# Designing a minibinder against an autolysin sensor kinase

The target is an autolysin sensor kinase from Pseudomonadota, possibly a single domain of the full protein.

Target sequence: MIRRDSDQAGQLVQYLSTFFRKNLKRPTEIVTLADEIEHVNAYLQIEKARFQANLQIQMAVHEGLAHHQLPAFTLQPIVENAIKHGTSQHLGVGEITIRASQDDRWLQLDIEDNAGLYRANPQASGLGMNLVDRRLRARFGADCGISVTCEPERFTRVTLRLPLEENAC

The site combines helices and loops, with hydrophobic side chains interspersed with charged ones. The binder has 67 residues and forms two helices joined by a loop.

Starting binder: SKEDWLEKVKYRMKMNVVQFKIIVDSFFKKNGHLSKKERKKILKAAKKVFIKNLEAYQEAYNEIKNQ

Co-folded model of the target and the binder:
Amino acid sequence: MIRRDSDQAGQLVQYLSTFFRKNLKRPTEIVTLADEIEHVNAYLQIEKARFQANLQIQMAVHEGLAHHQLPAFTLQPIVENAIKHGTSQHLGVGEITIRASQDDRWLQLDIEDNAGLYRANPQASGLGMNLVDRRLRARFGADCGISVTCEPERFTRVTLRLPLEENAC
Amino acid sequence: SKEDWLEKVKYRMKMNVVQFKIIVDSFFKKNGHLSKKERKKILKAAKKVFIKNLEAYQEAYNEIKNQ
């Protein structure tokens, strides 16, 4: 079946418009975890198309956390950093795992790569990660923000902690 | 803060350029049956959308800078 070029052009234009419009959200805007994951997944599918078999993605987000609120662009810069400074430089199949979990008081978000290049690359903590860290600490206090665990050549894990009772108490 | 917002906009403008190329390259890879003429037409439309979105980022940057 031959598709019309106008149909294909329209599909690409709509995708580009939607994707970049979401990227222009203000830093004070609050979204749900589901919204943030949807945008991150759209980005990851772009990178998956680029790297194909050399990039594997795992998402382990508990369904009960989907409505939890957080600032827009909390996850996106961290995931972009994991690709740019981690899996894209990995010798072999790169892996990204995104997990969302909770305990009594905290939502925890983990973004882990299998490259472990954080300490070897001084630019791995670049502008995007620093912006997220400062924003979380300013909004939720010094106990929030980004922490990084790195086992060289094994993994880099970026962990975010947010209060579960955001906007409630 | 004003500085944090300006830094975010600059970061997104840089990433949008990279991501635009990846999206367009991936689209044409998935649609390898397209003729050279069809690819030029689609790319022109995609670039027009990208420029419009880049102008929105520039406007957002200037709005905050001029506060």

All structures and outcomes here are computed predictions, and none has been tested experimentally. Each design makes substitutions in the parent sequence, the best binder so far, and replaces it only by ranking higher. Substituted positions always belong to the binder.

## Along the binder's first helix

Problem: Binder E7 lies against target L127 and L131 and forms a salt bridge with R134, while binder F20 touches target L16 and F20. What follows from E to K at position 7 with F to Y at position 20?

Solution: The design ranks lower and cannot be placed reliably on the target. Lysine may repel target R134, or the tyrosine hydroxyl may suit its hydrophobic surroundings poorly.

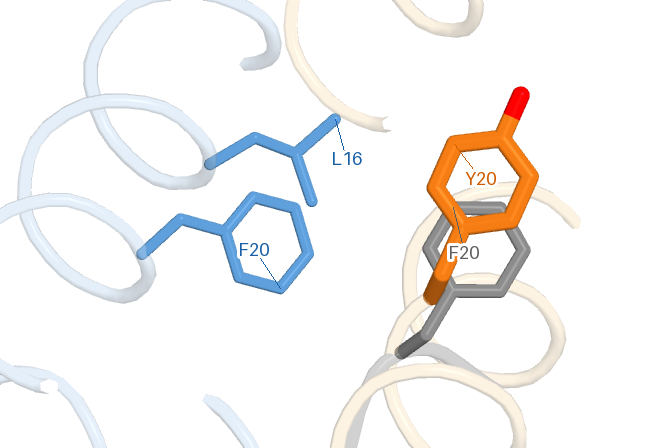
F to Y at position 20, with the old side chain gray, the new one orange, and target L16 and F20 blue. In every panel, a dashed line is a polar contact in that particular model; the text counts only contacts that most of the models share.

Problem: Binder I22 rests on target I46 and R50. What if I to R at position 22 accompanies F to Y at position 20?

Solution: The modelled interaction gets weaker, again with no dependable pose. Tyrosine is common to both designs and therefore suspect, but an arginine beside target R50 could also be responsible.

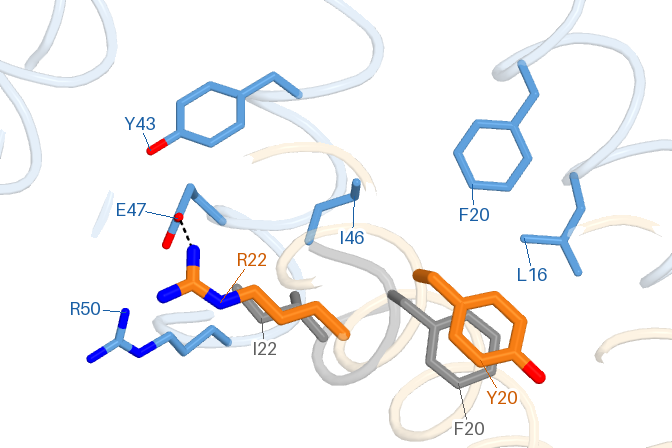
I to R at position 22 and F to Y at position 20, near target L16, F20, I46 and R50.

Problem: Binder D4 touches target L131 and pairs with R134, and binder N16 lies on target F20. How does D to L at position 4 fare with N to L at position 16?

Solution: This pair is expected to reduce affinity. The binder's placement is too uncertain for contacts to explain why.

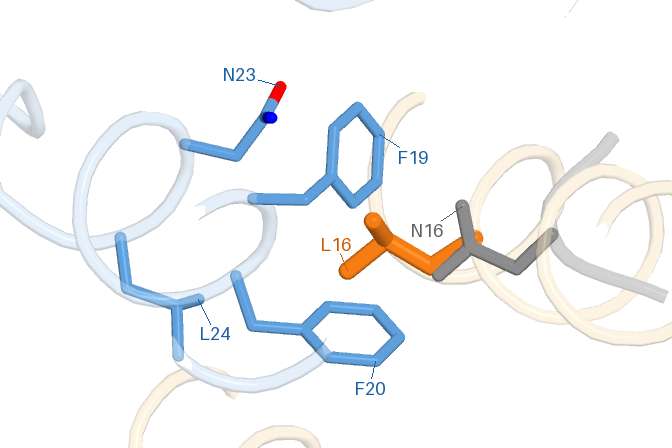
N to L at position 16, with target F19, F20, N23 and L24.

Problem: What does D to L at position 4, the aspartate beside target L131 and R134, do alone?

Solution: It ranks higher and enters the parent sequence. Binder L4 lies against target R134, perhaps using the hydrocarbon part of that side chain, so the old salt bridge appears dispensable. This implicates leucine at position 16 in the preceding loss.

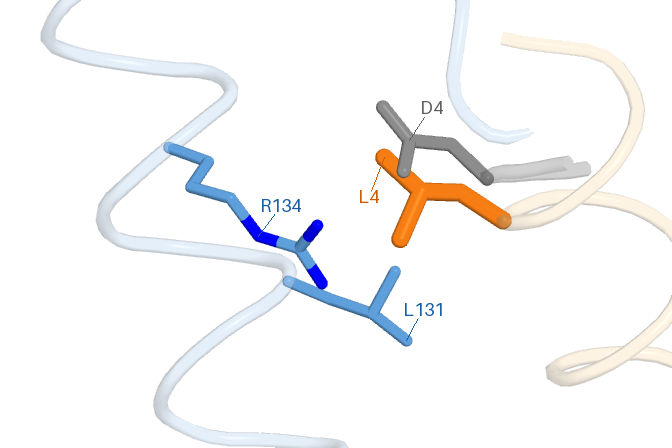
D to L at position 4, beside target L131 and R134.

## The binder's connecting loop

Problem: Binder N31 hydrogen-bonds to target Q8. What is the effect of N to H at position 31?

Solution: The ranking hardly moves. Histidine touches target Q8 without the hydrogen bond, suggesting that bond matters little, and binder E7 picks up target L131.

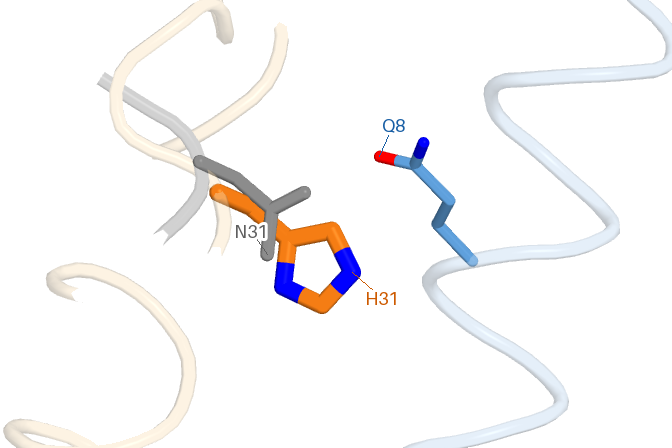
N to H at position 31, next to target Q8.

Problem: In the parent sequence, binder H33 hydrogen-bonds to target D5. What about H to V at position 33?

Solution: Predicted affinity stays about level. Valine makes no consistent target contact, so this loop position probably contributes little.

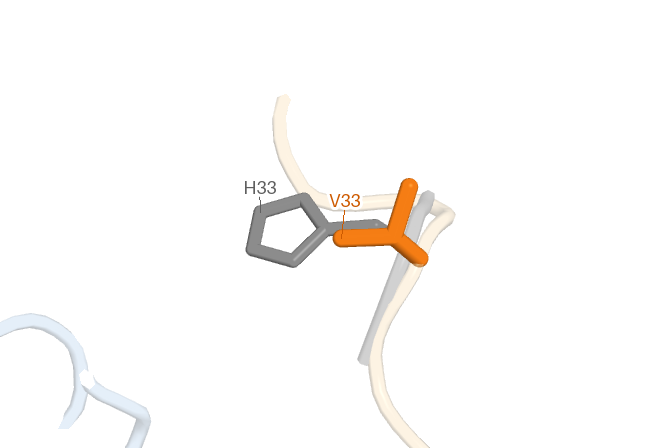
H to V at position 33, with the old binder overlaid on the new pose and no target residue near enough to draw.

## Both helices and the edges of the site

Problem: Binder E7 now only grazes target L127, while F50, on the binder's second helix, meets target F20. How do E to D at position 7 and F to W at position 50 fare?

Solution: Together they rank lower, leaving no trustworthy pose. Tryptophan may be too bulky or aspartate too short; the effects cannot be separated.

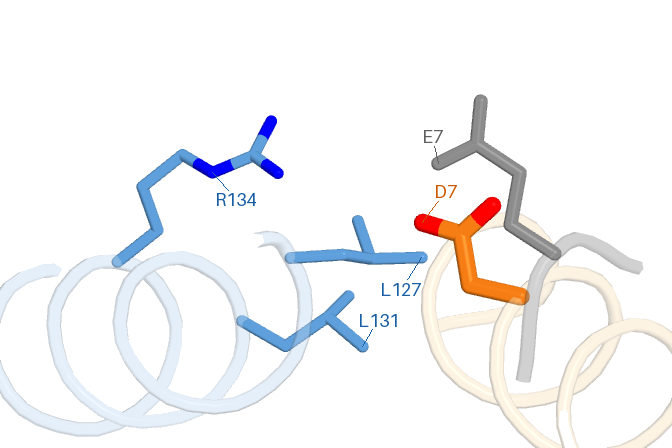
E to D at position 7, overlaid on the earlier design's pose near target L127, L131 and R134.

Problem: Binder W5 lies on target R26 and P27. Binder K8 touches target P27 and F73 and hydrogen-bonds to the K25 backbone. What comes of W to D at position 5 with K to M at position 8?

Solution: The modelled interaction gets much stronger, and both substitutions are kept. Binder D5 touches target P27 and T28 and forms a salt bridge with R135, while binder M8 nestles among target P27, F73, L131 and R135. Elsewhere, binder V9 reaches target P27 and binder A56 reaches target L24, although binder Y11 and Y57 lose hydrogen bonds. Adding a negative charge and replacing a positive one with a hydrophobic chain plausibly suits this nonpolar patch bordered by arginine, but neither substitution can be credited alone.

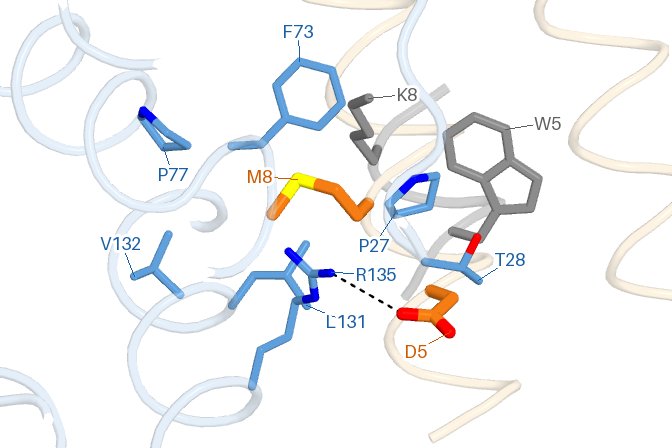
W to D at position 5 and K to M at position 8, among target P27, T28, F73, L131 and R135.

Problem: Binder S26, on the first helix, brushes target R50, and binder A60, on the second, touches target R26. What happens with S to N at position 26 and A to I at position 60?

Solution: The pair is expected to enhance affinity and joins the parent sequence. Binder N26 hydrogen-bonds to the backbone of target I46 and lies against A49 and R50. Binder I60 stays on target R26, and binder Y57 gains a hydrogen bond to the target K25 backbone. The larger side chains may fill out the interface edges, though their separate shares are unknown.

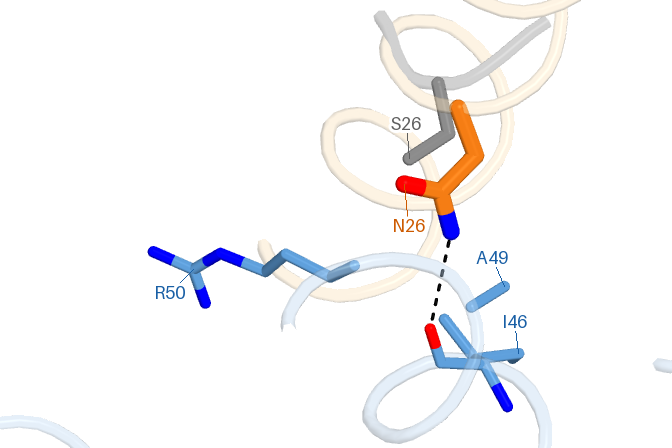
S to N at position 26, with target I46, A49 and R50.

## The centre of the interface and its flanks

Problem: Binder N16 touches target F20, whereas binder K29 has no regular partner. What do N to A at position 16 and K to R at position 29 do?

Solution: The design ranks alongside the parent sequence, which is retained. Alanine still meets target F20, and arginine only skims target A49 and R50. Position 16 apparently does not need its amide.

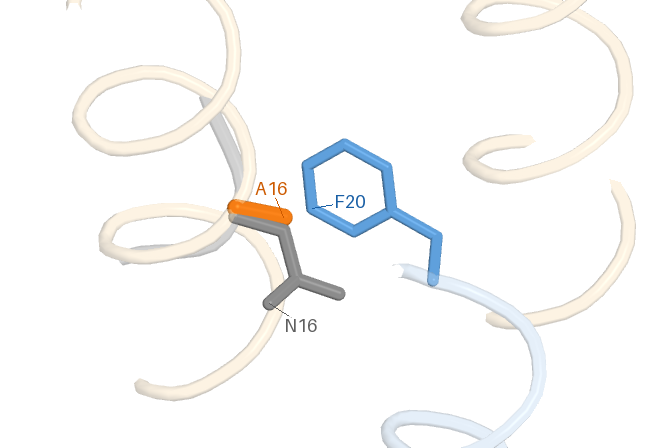
N to A at position 16, beside target F20.

Problem: Binder F50 and N53 both touch target F20, and N53 also hydrogen-bonds to its backbone. How about F to L at position 50 with N to M at position 53?

Solution: Little changes in predicted affinity. Both new side chains contact target F20, and methionine also reaches target L24, perhaps offsetting the lost hydrogen bond.

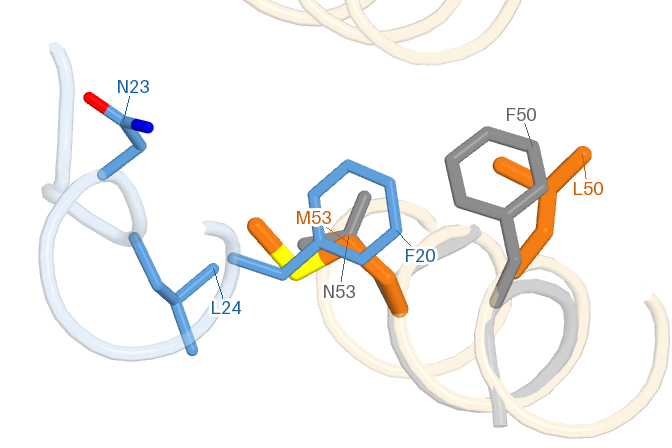
F to L at position 50 and N to M at position 53, near target F20, N23 and L24.

Problem: What does K to R at position 29 do alone, replacing a lysine with no lasting target contact?

Solution: The modelled interaction is about as strong as before. Arginine again just grazes target A49 and R50, probably too lightly to matter.

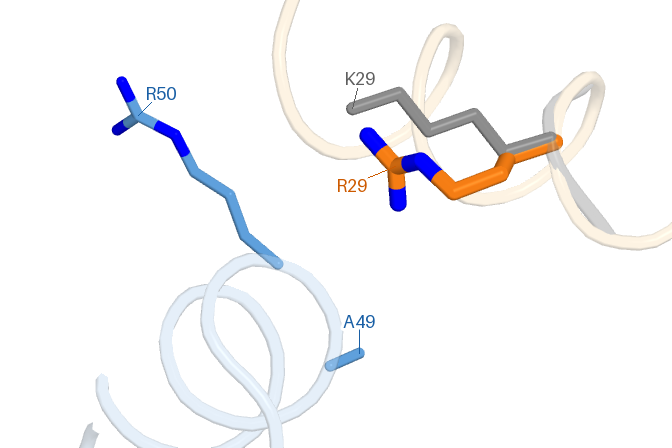
K to R at position 29, with target A49 and R50.

Problem: Binder Q19 rests on target Y43 and hydrogen-bonds to E80. What follows from Q to P at position 19?

Solution: The rank is essentially unchanged. Proline contacts target F19 and I46, while binder N26 loses its hydrogen bond to the target. New hydrophobic contact may balance the lost bonds and the strain proline usually brings to a helix.

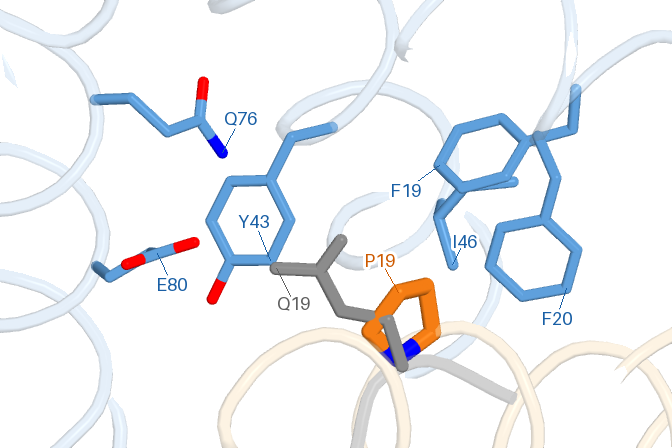
Q to P at position 19, among target F19, Y43, I46 and E80.

Problem: Binder M8 touches target P27, F73, L131 and R135, while binder H33 now lacks a steady partner. How do M to W at position 8 and H to Q at position 33 compare?

Solution: No clear shift in affinity is expected. Tryptophan trades target L131 for K25 and R26, glutamine brushes target Q8, and binder Y11 regains its hydrogen bond to target E80. Position 8 seems to have room for a larger hydrophobic residue.

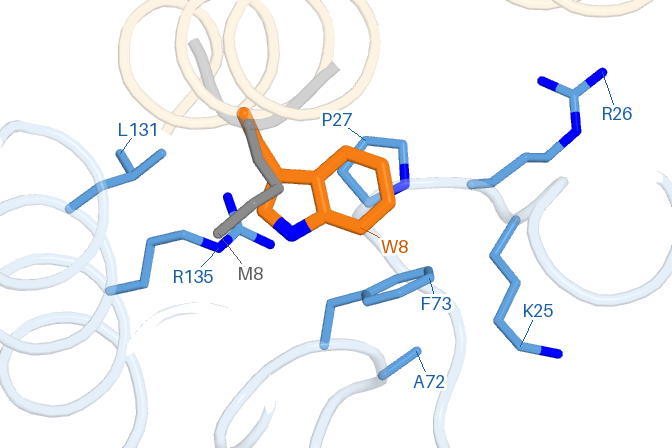
M to W at position 8, with target K25, R26, P27, F73, L131 and R135.

Problem: Binder E38 sits against the similarly charged target D5, and binder F50 against target F20. What results from E to D at position 38 with F to N at position 50?

Solution: The design roughly ties with the parent sequence. Aspartate keeps the like charges close, asparagine scarcely reaches target F20, and binder K41 forms a salt bridge with target D5. An aromatic ring at position 50 appears optional.

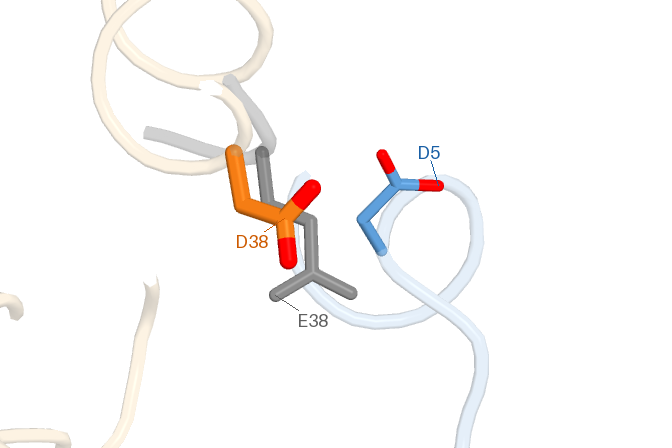
E to D at position 38, next to target D5.

Problem: Binder N16 and F50 share target F20. What about N to I at position 16 with F to L at position 50?

Solution: Predicted affinity holds about steady, and both residues keep that contact. Since isoleucine is tolerated here, hydrophobicity alone cannot explain the earlier result with leucine at position 16. Side-chain shape or the different parent sequence may matter.

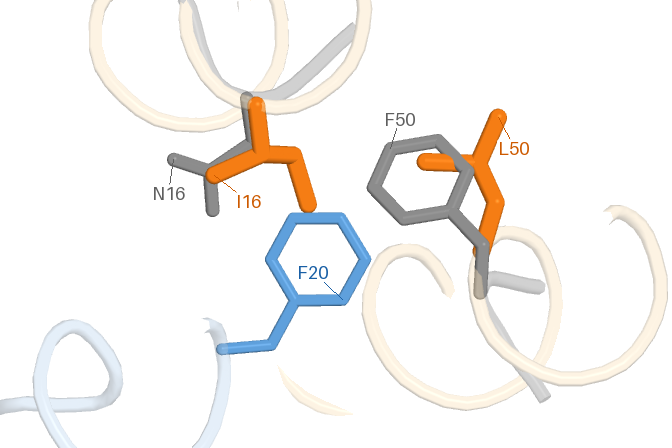
N to I at position 16 and F to L at position 50, around target F20.

## The target's loops and neighbouring helices

Problem: Binder Y57 lies on target L24 and hydrogen-bonds to the backbone of target N23 and K25. What does Y to F at position 57 do?

Solution: It ranks about the same. The hydrogen bonds vanish with the hydroxyl, but the ring keeps target L24 and adds F73, which may compensate.

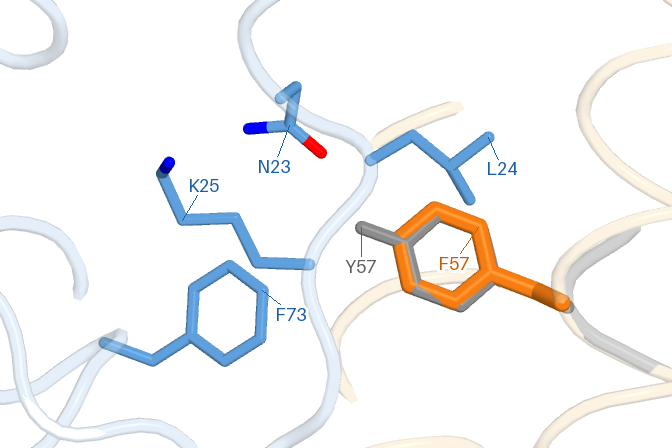
Y to F at position 57, with target N23, L24, K25 and F73.

Problem: Binder D5 touches target P27 and pairs with R135, while binder V49 meets target V13 and S17. How do D to Y at position 5 and V to Q at position 49 fare?

Solution: The modelled interaction stays comparable. Tyrosine lies on target P27 and T28, glutamine keeps valine's partners, and binder L4 and Y11 gain target L131. The salt bridge therefore seems replaceable, at least in this combination.

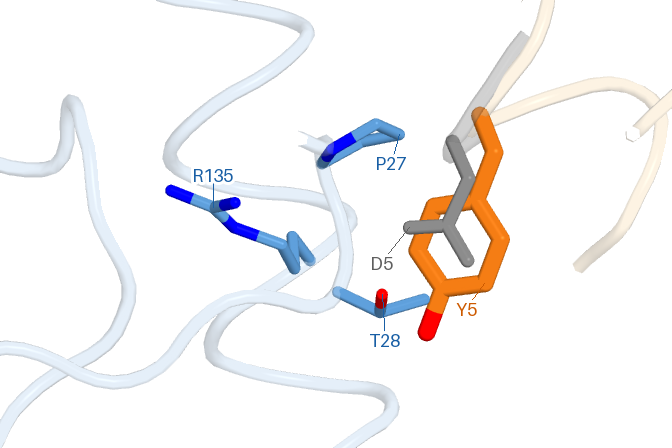
D to Y at position 5, near target P27, T28 and R135.

Problem: Binder Y11 contacts target P77, L127 and G128, and binder E38 adjoins target D5. What comes of Y to V at position 11 with E to N at position 38?

Solution: The ranking is much as before. Valine touches target L127 and L131, and asparagine hydrogen-bonds to target D5. Relieving the charge repulsion may count for little, or be offset by losing the ring.

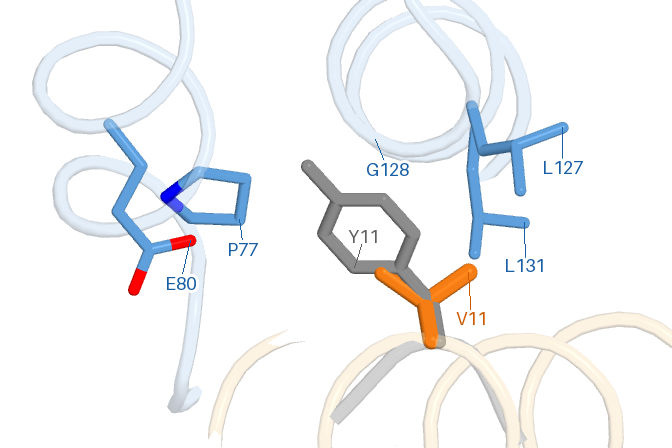
Y to V at position 11, among target P77, E80, L127, G128 and L131.

## The whole interface

The best design carries D to L at position 4, W to D at position 5, K to M at position 8, S to N at position 26 and A to I at position 60. It ranks far higher than the start, and its interface is predicted with confidence.

Final binder: SKELDLEMVKYRMKMNVVQFKIIVDNFFKKNGHLSKKERKKILKAAKKVFIKNLEAYQEIYNEIKNQ

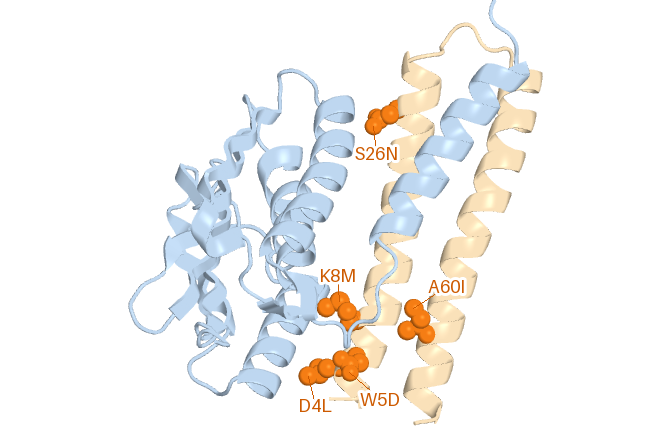
The final complex, with the target pale blue, the binder pale orange, and side chains that differ from the start as orange spheres.

The predictions favor a hydrophobic centre, with binder F20, I22, I23 and F27 covering target L12, L16, F19, F20 and I46, and binder R12 pairing with target E80 nearby. Most of these roles are inferred from contacts alone.

The largest predicted gain comes near target P27, F73 and R135, from a hydrophobic residue at position 8 together with aspartate at position 5, although tyrosine there is tolerated. Leucine is favored over aspartate at position 4, and asparagine at position 26 with isoleucine at position 60 over their smaller predecessors. Either tyrosine or phenylalanine serves at position 57, while positions 29, 31, 33 and 38 show little preference among the residues tried.

The predictions argue against leucine at position 16. Less certainly, because these appear only in pairs, they also suggest avoiding tyrosine at position 20, arginine at position 22, lysine or aspartate at position 7, and tryptophan at position 50.